# Nanobody variants against a Pseudomonas response regulator

Target, a response regulator from Pseudomonas: MHTGSGRILIVSKNPSTLFAYARTLNHLGYFLLCLCNNVSEVVDALEAGKHFEYLVYDAFDLPNDAENLKLFTRYRAILSVVAIADVNSQQRQNLILWAKAHDIPLRGVLQTPLRPLELYALIGCGRNGSLLNLPLGA

Starting nanobody, numbered sequentially along the chain: EVQLVESGGGLVQPGRSLTLSCAASGSDSSRSIDGWYRQAPGKQRELVAAIFKTSTFYADSVKGRFTISRDNAKNSIYLQMNSLRPEDTALYYCARIAGDDNFRLYWGQGTQVTVSS

Here is the predicted structure of the unmutated complex.
């Protein structure tokens, strides 16, 4: 029923994760994917002038990845960010507050290991035209 | 159009080895993420091994026994399967996330591997 029209940028070092995301997203009608293995490839895609409805940042770790995410969002080419992280509830809250403080358009934080229906609920349901369907409790 | 054709399946005895091959066309190997899936009767299709640039993944059940590799010049993906067990009996599929086609996921038709005395 719903065909994804927006391009989705996914960064992950793990090919198993990239397969799982691609399989889930293709099943949900999202076929415009940009899959990156590292930060440099994300920058290359942004430098090429590509725009993305979502950035899915796998294995996001706030102390180590904060500057990368700030850099990516400065291109003003990413509408929303989904962070996939292994966090407790306090770390999740800290990530949300950090994103708000730095104008990161964080749509949600999903817990590892990623469950496909959680990704669908977060990005598929936004088709009601509301960006306020945030965040899913993971 | 991206096409993936598997070969090399067959009937083998436990403890033996087999090499699966996947010939790809219509997409470039160097920007693609390639993998081998398997599906046993009554089971869900599971990722066995994957390769992207220098990164690899192996399912725990095959780690140390199976090796994925690819030859970018031949646009071919391989799965070396050593120390085969009856539990490895399945239909094996080559899969590609084609980097030059917006990372769309493509599937081969599958090749049967049967491990039996």
């Amino acid at each position: 029923m719903h065909t994804g029209s927006g391009r989705i940028l996914i960064v992950s070092k793990n090919p198993s994760t990239l397969f799982a995301y691609a399989r889930t997203l293709n099943h949900l009608g999202y076929f415009l994917l940009c899959l990156c293995n590292n930060v440099s490839e994300v920058v290359d895609a942004l430098e090429a002038g590509k725009h993305f409805e979502y950035l899915v940042y796998d294995a996001f770790d706030l102390p180590n990845d904060a500057e990368n995410l700030k850099l990516f969002t400065r291109y003003r080419a990413i509408l929303s960010v989904v962070a996939i992280a292994d966090v407790n509830s306090q770390q999740r809250q800290n990530l949300i507050l950090w994103a708000k403080a730095h104008d990161i358009p964080l749509r949600g934080v999903l817990q590892t290991p990623l469950r496909p229906l959680e990704l669908y609920a977060l990005i598929g349901c936004g088709r009601n035209g509301s960006l306020l369907n945030l965040p899913l409790g993971a | 159009e991206v096409q993936l054709v598997e070969s090399g399946g067959g009937l083998v005895q436990p403890g033996r080895s087999l090499t699966l091959s996947c010939a790809a066309s219509g997409s470039d190997s160097s920007r693609s993420i390639d993998g081998w899936y398997r599906q046993a009767p009554g089971k869900q299709r599971e990722l066995v091994a994957a390769i992207f640039k220098t990164s690899t993944f192996y399912a725990d059940s095959v780690k140390g026994r199976f090796t994925i590799s690819r030859d970018n010049a031949k646009n071919s993906i391989y799965l070396q399967m050593n120390s085969l067990r009856p539990e490895d009996t399945a239909l094996y599929y080559c899969a590609r996330i084609a980097g030059d086609d917006n990372f769309r996921l493509y599937w081969g038709q599958g090749t049967q591997v049967t491990v039996s005395s």

None of these binders has been made or assayed, so all structures and effects on binding are predictions.

## Round 1: L105T

With L105T in CDR3, the nanobody ranks worse than the starting design, which remains the template. Leu105 lies against the target's helical residues Phe19 and Arg23 and makes a backbone hydrogen bond to its Asn26. The variant cannot be placed reliably on the target, perhaps because the shorter, more polar threonine covers this helix poorly.

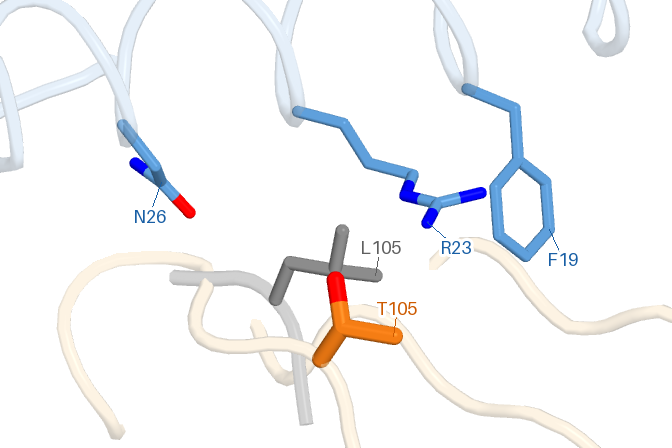
L105T with target Phe19, Arg23 and Asn26, showing the old side chain in gray, the new one in orange and target residues in blue. The close-ups each come from a single predicted structure, whose polar contacts are dashed; the discussion ignores those that don't recur across predictions.

## Round 2: K53R

The CDR2 mutation K53R is predicted to improve binding and enters the template. Arginine keeps the salt bridge that lysine makes with target Glu41 and also rests against that residue, so its broad guanidinium group may be the better fit. Nearby, binder Phe52 gains contact with target Cys36 and binder Ser55 hydrogen-bonds to target Asn37, while binder Ala50 loses touch with target Pro15.

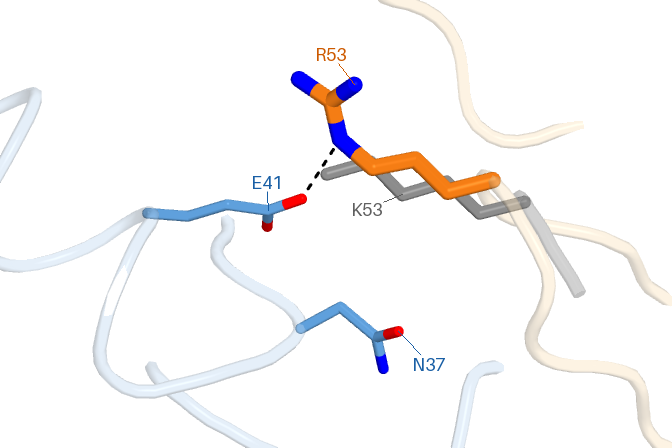
K53R with target Asn37 and Glu41.

## Round 3: I33W+I97L

I33W+I97L scores far below the template and is dropped. In CDR1, Ile33 meets target Leu18, Phe19 and Leu35, while Ile97 in CDR3 meets target Phe19, Ala22 and Leu35. No dependable bound structure emerges for the variant. Tryptophan may be too bulky for this hydrophobic patch, but its effect cannot be separated from that of I97L.

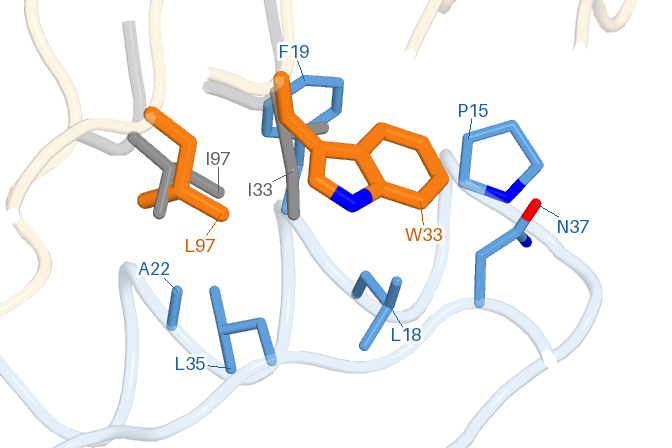
I33W+I97L with target Pro15, Leu18, Phe19, Ala22, Leu35 and Asn37.

## Round 4: N102S

Predicted binding is much weaker with N102S in CDR3, so the template keeps asparagine. Asn102 hydrogen-bonds to target Arg7, whereas serine only grazes target Phe31, Leu32 and Leu33. Binder Leu47 also loses target Phe19, and binder Phe52 loses target Cys36. Serine may offer too little surface to hold this part of the loop against the target.

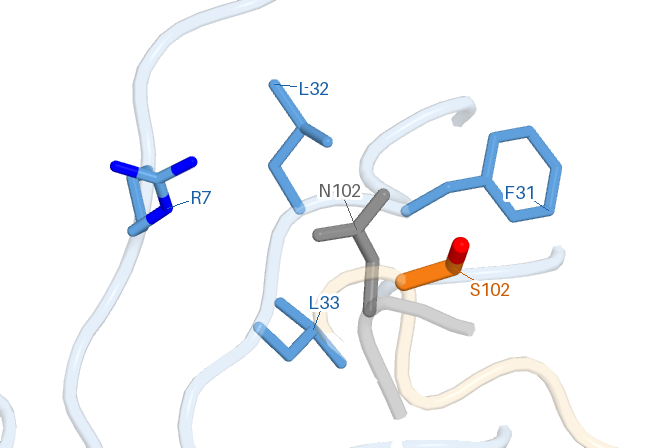
N102S with target Arg7, Phe31, Leu32 and Leu33.

## Round 5: I33L+D101R

The pair I33L+D101R ranks higher and becomes the template. Leucine at binder position 33 keeps target Leu18 and Phe19 but trades Leu35 for Pro15. Binder Phe52 picks up target Leu35, and binder Leu105 gives up target Phe19. Neither aspartate nor arginine at position 101 in CDR3 makes a lasting contact. The rearranged hydrophobic packing is a plausible cause, although the charge reversal could also contribute.

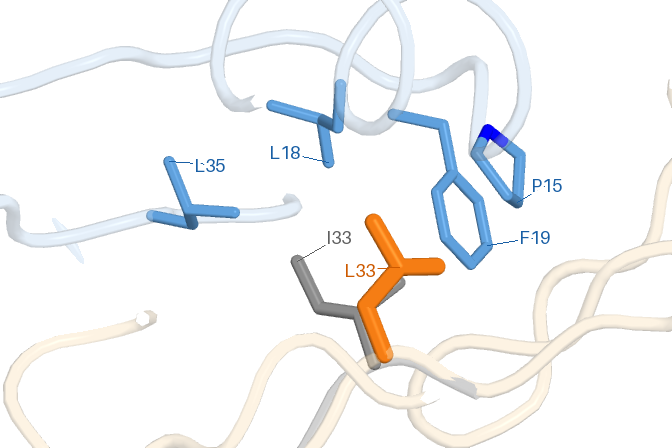
I33L with target Pro15, Leu18, Phe19 and Leu35.

## Round 6: N102V

N102V scores above the template and is carried forward. At this stage Asn102 sits against target Leu32 and shares a backbone hydrogen bond with target Leu33, whereas valine lies against target Phe31. The binder's Leu33 now reaches target Leu35, and its Arg53 reaches target Asn37. Binder Phe103 gains a backbone hydrogen bond to target Asn26 but loses target Cys34. Valine's branched, nonpolar side chain probably suits the Phe31 ring in a way that small, polar serine does not.

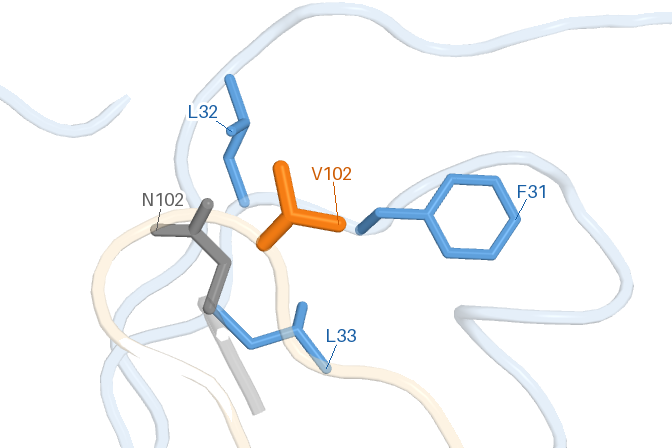
N102V with target Phe31, Leu32 and Leu33.

## Round 7: D34Q+F57H

Together, D34Q+F57H are predicted to impair binding, and neither is kept. Binder position 34 in CDR1 only brushes target Phe19 with either side chain. In CDR2, His57 retains phenylalanine's contacts with target Pro15 and Ser16, adds Asn14 and hydrogen-bonds to Ser16. Binder Leu47, however, comes away from target Phe19. That loss may outweigh the new polar contacts, and either mutation could be responsible.

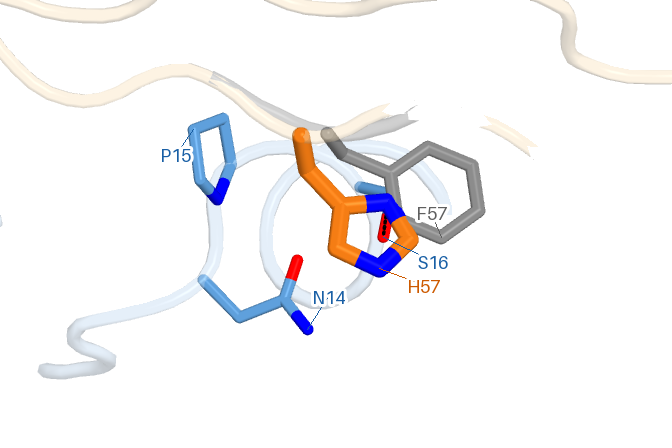
F57H with target Asn14, Pro15 and Ser16.

## Round 8: L33S+R53G

The L33S+R53G variant ranks far worse, leaving the template unchanged. Binder Leu33 covers target Pro15, Leu18, Phe19 and Leu35, while binder Arg53 touches target Asn37 and forms the salt bridge to Glu41. With both cut back, the binding mode is uncertain. Removing hydrophobic surface and a charge pair at once probably costs too much, though the share of each is unknown.

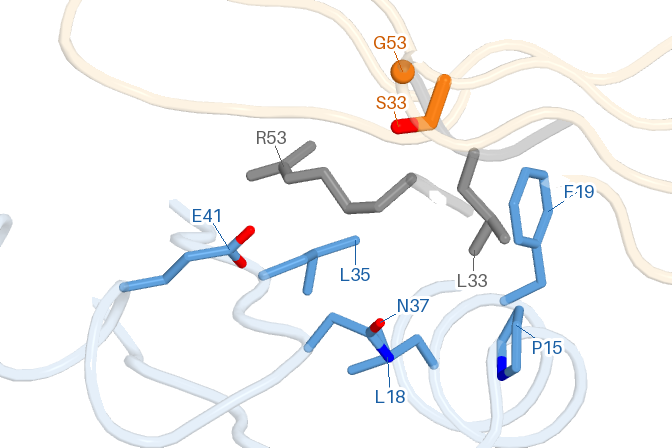
L33S+R53G with target Pro15, Leu18, Phe19, Leu35, Asn37 and Glu41.

## Round 9: L33Y

L33Y on its own makes predicted binding far weaker and is discarded. Leucine fits among target Pro15, Leu18, Phe19 and Leu35, but the tyrosine variant finds no well-defined position on the target. The site seems to lack room for a large, rigid ring, which would also fit the tryptophan result in round 3.

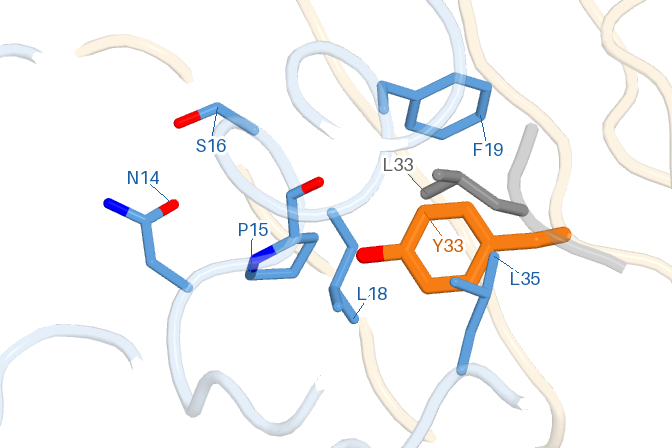
L33Y with target Asn14, Pro15, Ser16, Leu18, Phe19 and Leu35.

## Round 10: F52R+A95I

F52R+A95I ranks much lower than the template and is not retained. Phe52 in CDR2 spans target Pro15, Leu18, Leu35, Cys36 and Asn37, and Ala95 in CDR3 abuts target Phe19. The modelled complex of the variant is unreliable. Arginine may put a charge on a largely nonpolar surface, isoleucine may crowd Phe19, or both.

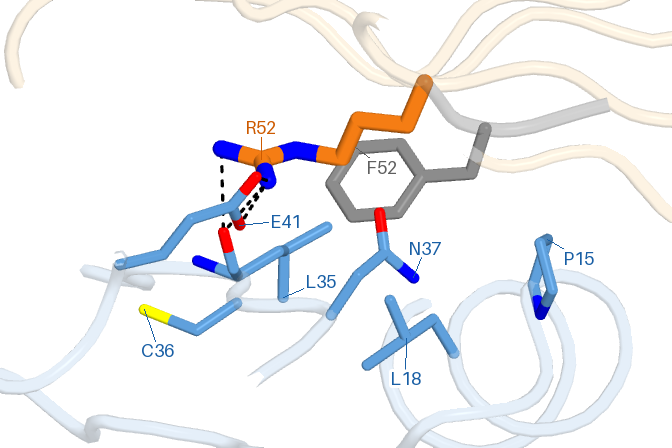
F52R with target Pro15, Leu18, Leu35, Cys36, Asn37 and Glu41.

## Round 11: F57Y+I97F

Predicted binding is stronger with F57Y+I97F, and both mutations join the template. Tyr57 touches target Pro15 and Ser16, as phenylalanine does. Phe97 keeps isoleucine's contacts with target Phe19 and Ala22 and extends to Arg23. The binder's framework Tyr37 gains a hydrogen bond to that arginine, while its Leu105 loses the backbone bond to target Asn26. Fuller coverage of the helix by the new ring could explain the gain, but neither mutation is tried alone.

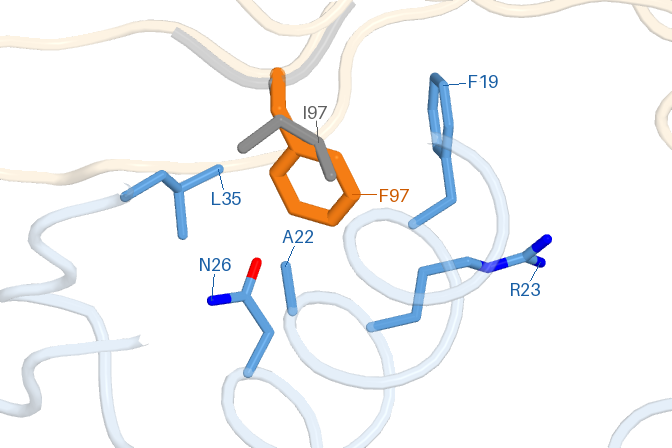
I97F with target Phe19, Ala22, Arg23, Asn26 and Leu35.

## Round 12: G35Q+S55T

With G35Q+S55T the design scores far below the template, which stays as it is. Gly35 in CDR1 is only just in contact with target Phe19. Ser55 in CDR2 lies against target Pro15 and hydrogen-bonds to target Asn37 and the Lys13 backbone. The variant has no trustworthy placement. Glutamine may not fit where glycine sits, or threonine's extra methyl group may disturb the hydrogen bonds.

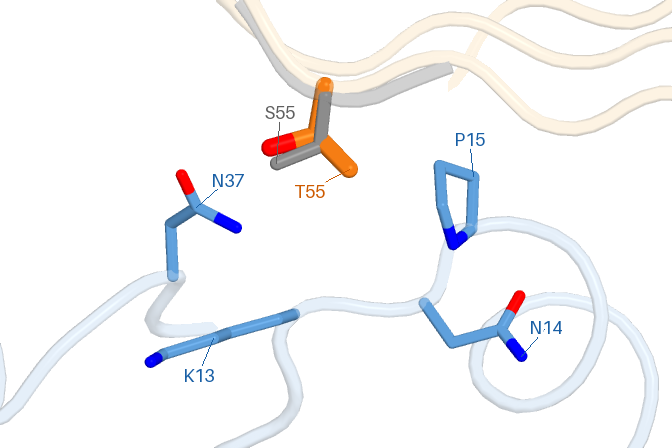
S55T, with the variant laid onto the template's pose, beside target Lys13, Asn14, Pro15 and Asn37.

## Round 13: R53H

R53H ranks about level with the template, so arginine stays. Histidine gives up the salt bridge and the contact with target Asn37, but it still rests against target Glu41 and hydrogen-bonds to it. This suggests that a close-fitting hydrogen-bond donor can stand in for a full positive charge here.

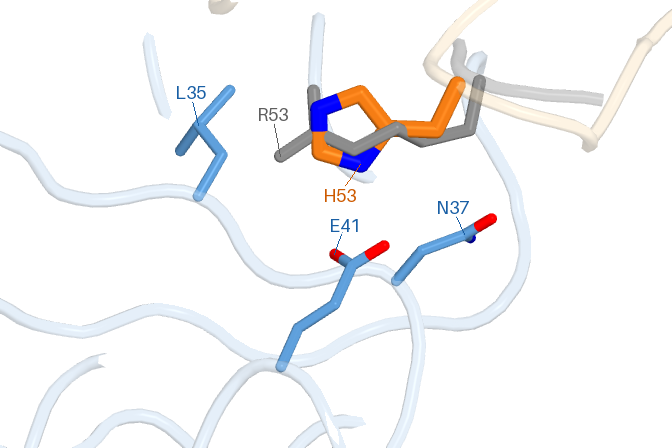
R53H with target Leu35, Asn37 and Glu41.

## Round 14: Y57I

Y57I is predicted to impair binding and is left out. Isoleucine contacts target Pro15 and Ser16 just as tyrosine does, but in the binder's framework Tyr37 loses its hydrogen bond to target Arg23 and Leu47 loses target Phe19. A side chain that branches close to the backbone may shift how the nanobody sits on the helix.

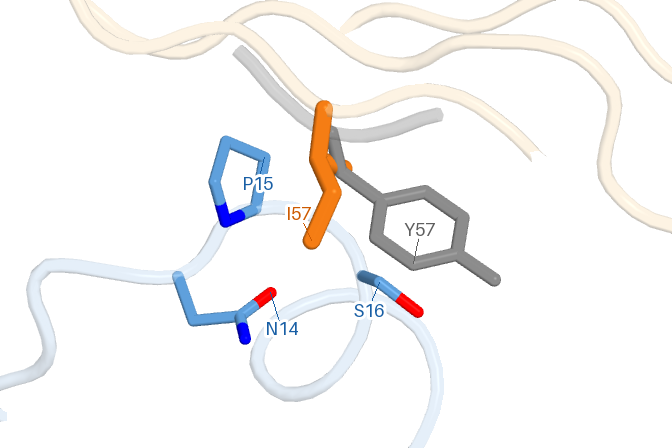
Y57I with target Asn14, Pro15 and Ser16.

## Round 15: Y57N

Predicted binding is essentially unchanged by Y57N, and the template keeps tyrosine. Asparagine holds on to target Pro15 and Ser16, adds Asn14 and hydrogen-bonds to Ser16, while binder Phe52 loses target Pro15. The gains and the loss may offset each other, and an aromatic ring appears dispensable at this position.

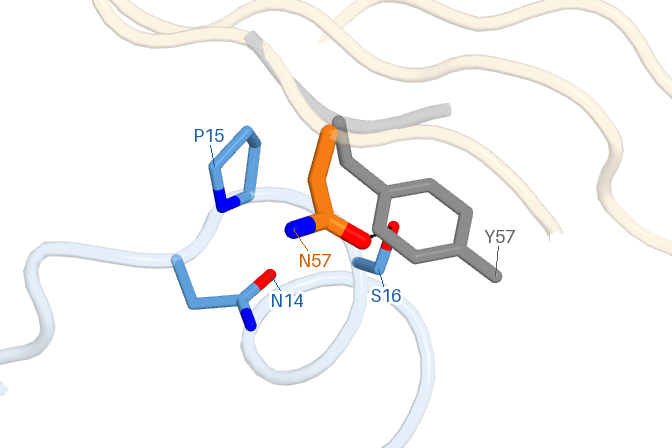
Y57N with target Asn14, Pro15 and Ser16.

## Round 16: R53F+R101S

R53F+R101S ranks lower than the template and is not adopted. Phe53 still touches target Glu41, but it cannot form arginine's salt bridge and no longer meets target Asn37. Binder position 101 only skims target Phe31 and Leu32 before and after. Binder Arg31 gains a hydrogen bond to the backbone of target Leu35. The loss of a polar partner for Glu41 is the likelier cause, though R101S may play a part.

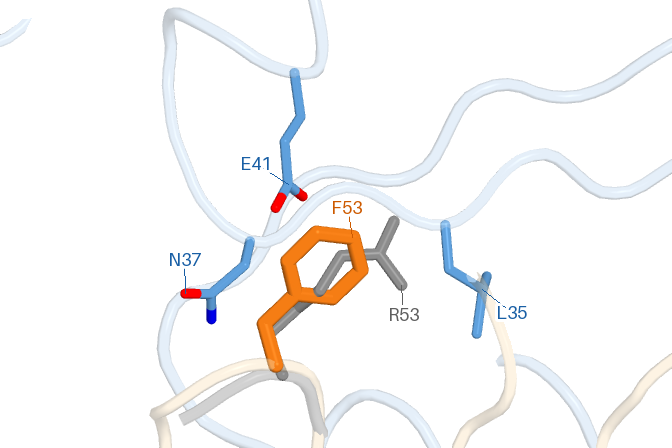
R53F with target Leu35, Asn37 and Glu41.

## The highest-ranked design

The best design is the template from round 11, which carries I33L+K53R+F57Y+I97F+D101R+N102V. It ranks far better than the starting nanobody, and its interface is predicted with confidence.

Final sequence: EVQLVESGGGLVQPGRSLTLSCAASGSDSSRSLDGWYRQAPGKQRELVAAIFRTSTYYADSVKGRFTISRDNAKNSIYLQMNSLRPEDTALYYCARFAGDRVFRLYWGQGTQVTVSS

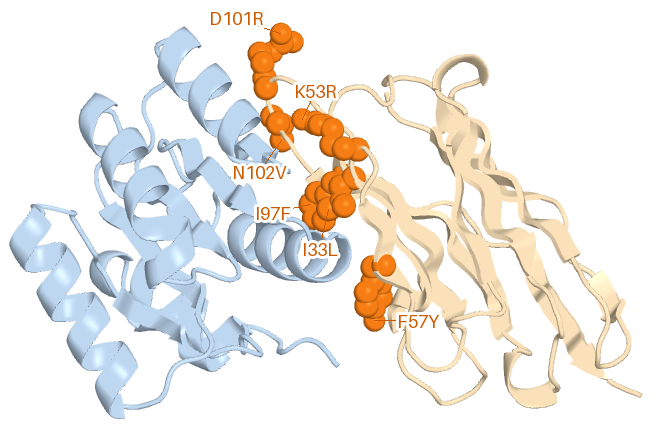
The whole final complex, with the target in pale blue, the binder in pale orange and the side chains that differ from the start as orange spheres.

## What the target wants from a binder

The predictions favor close hydrophobic cover of the target helix bearing Pro15, Leu18, Phe19 and Ala22, together with Leu35 on the neighboring strand. Binder Leu33, Phe52 and Phe97 supply much of it, with Tyr37, Leu47, Ala50 and Ala95 also gathered around target Phe19. Binder position 33 does best with a medium aliphatic side chain, position 97 accommodates an aromatic ring, and position 105, beside target Arg23, prefers leucine to threonine. Next to binder Phe103, nonpolar Val102 is favored against target Phe31.

Polar contacts complete the modelled interface. Binder position 53 favors a side chain that both lies against target Glu41 and bonds with it, as arginine and histidine do. Binder Ser55 hydrogen-bonds to target Lys13 and Asn37, and binder Tyr37 to target Arg23. Position 57 accepts tyrosine or asparagine about equally.

On the binder, the predictions argue directly against Tyr33, Ile57, Ser102 and Thr105. Trp33, Ser33, Gln35, Arg52, Gly53, Phe53, Thr55 and Ile95 are also suspect, but each appears only alongside another mutation. Every variant seen to lose the contact between binder Leu47 and target Phe19 ranks lower, so the predictions favor preserving that packing over adding hydrogen bonds at its expense.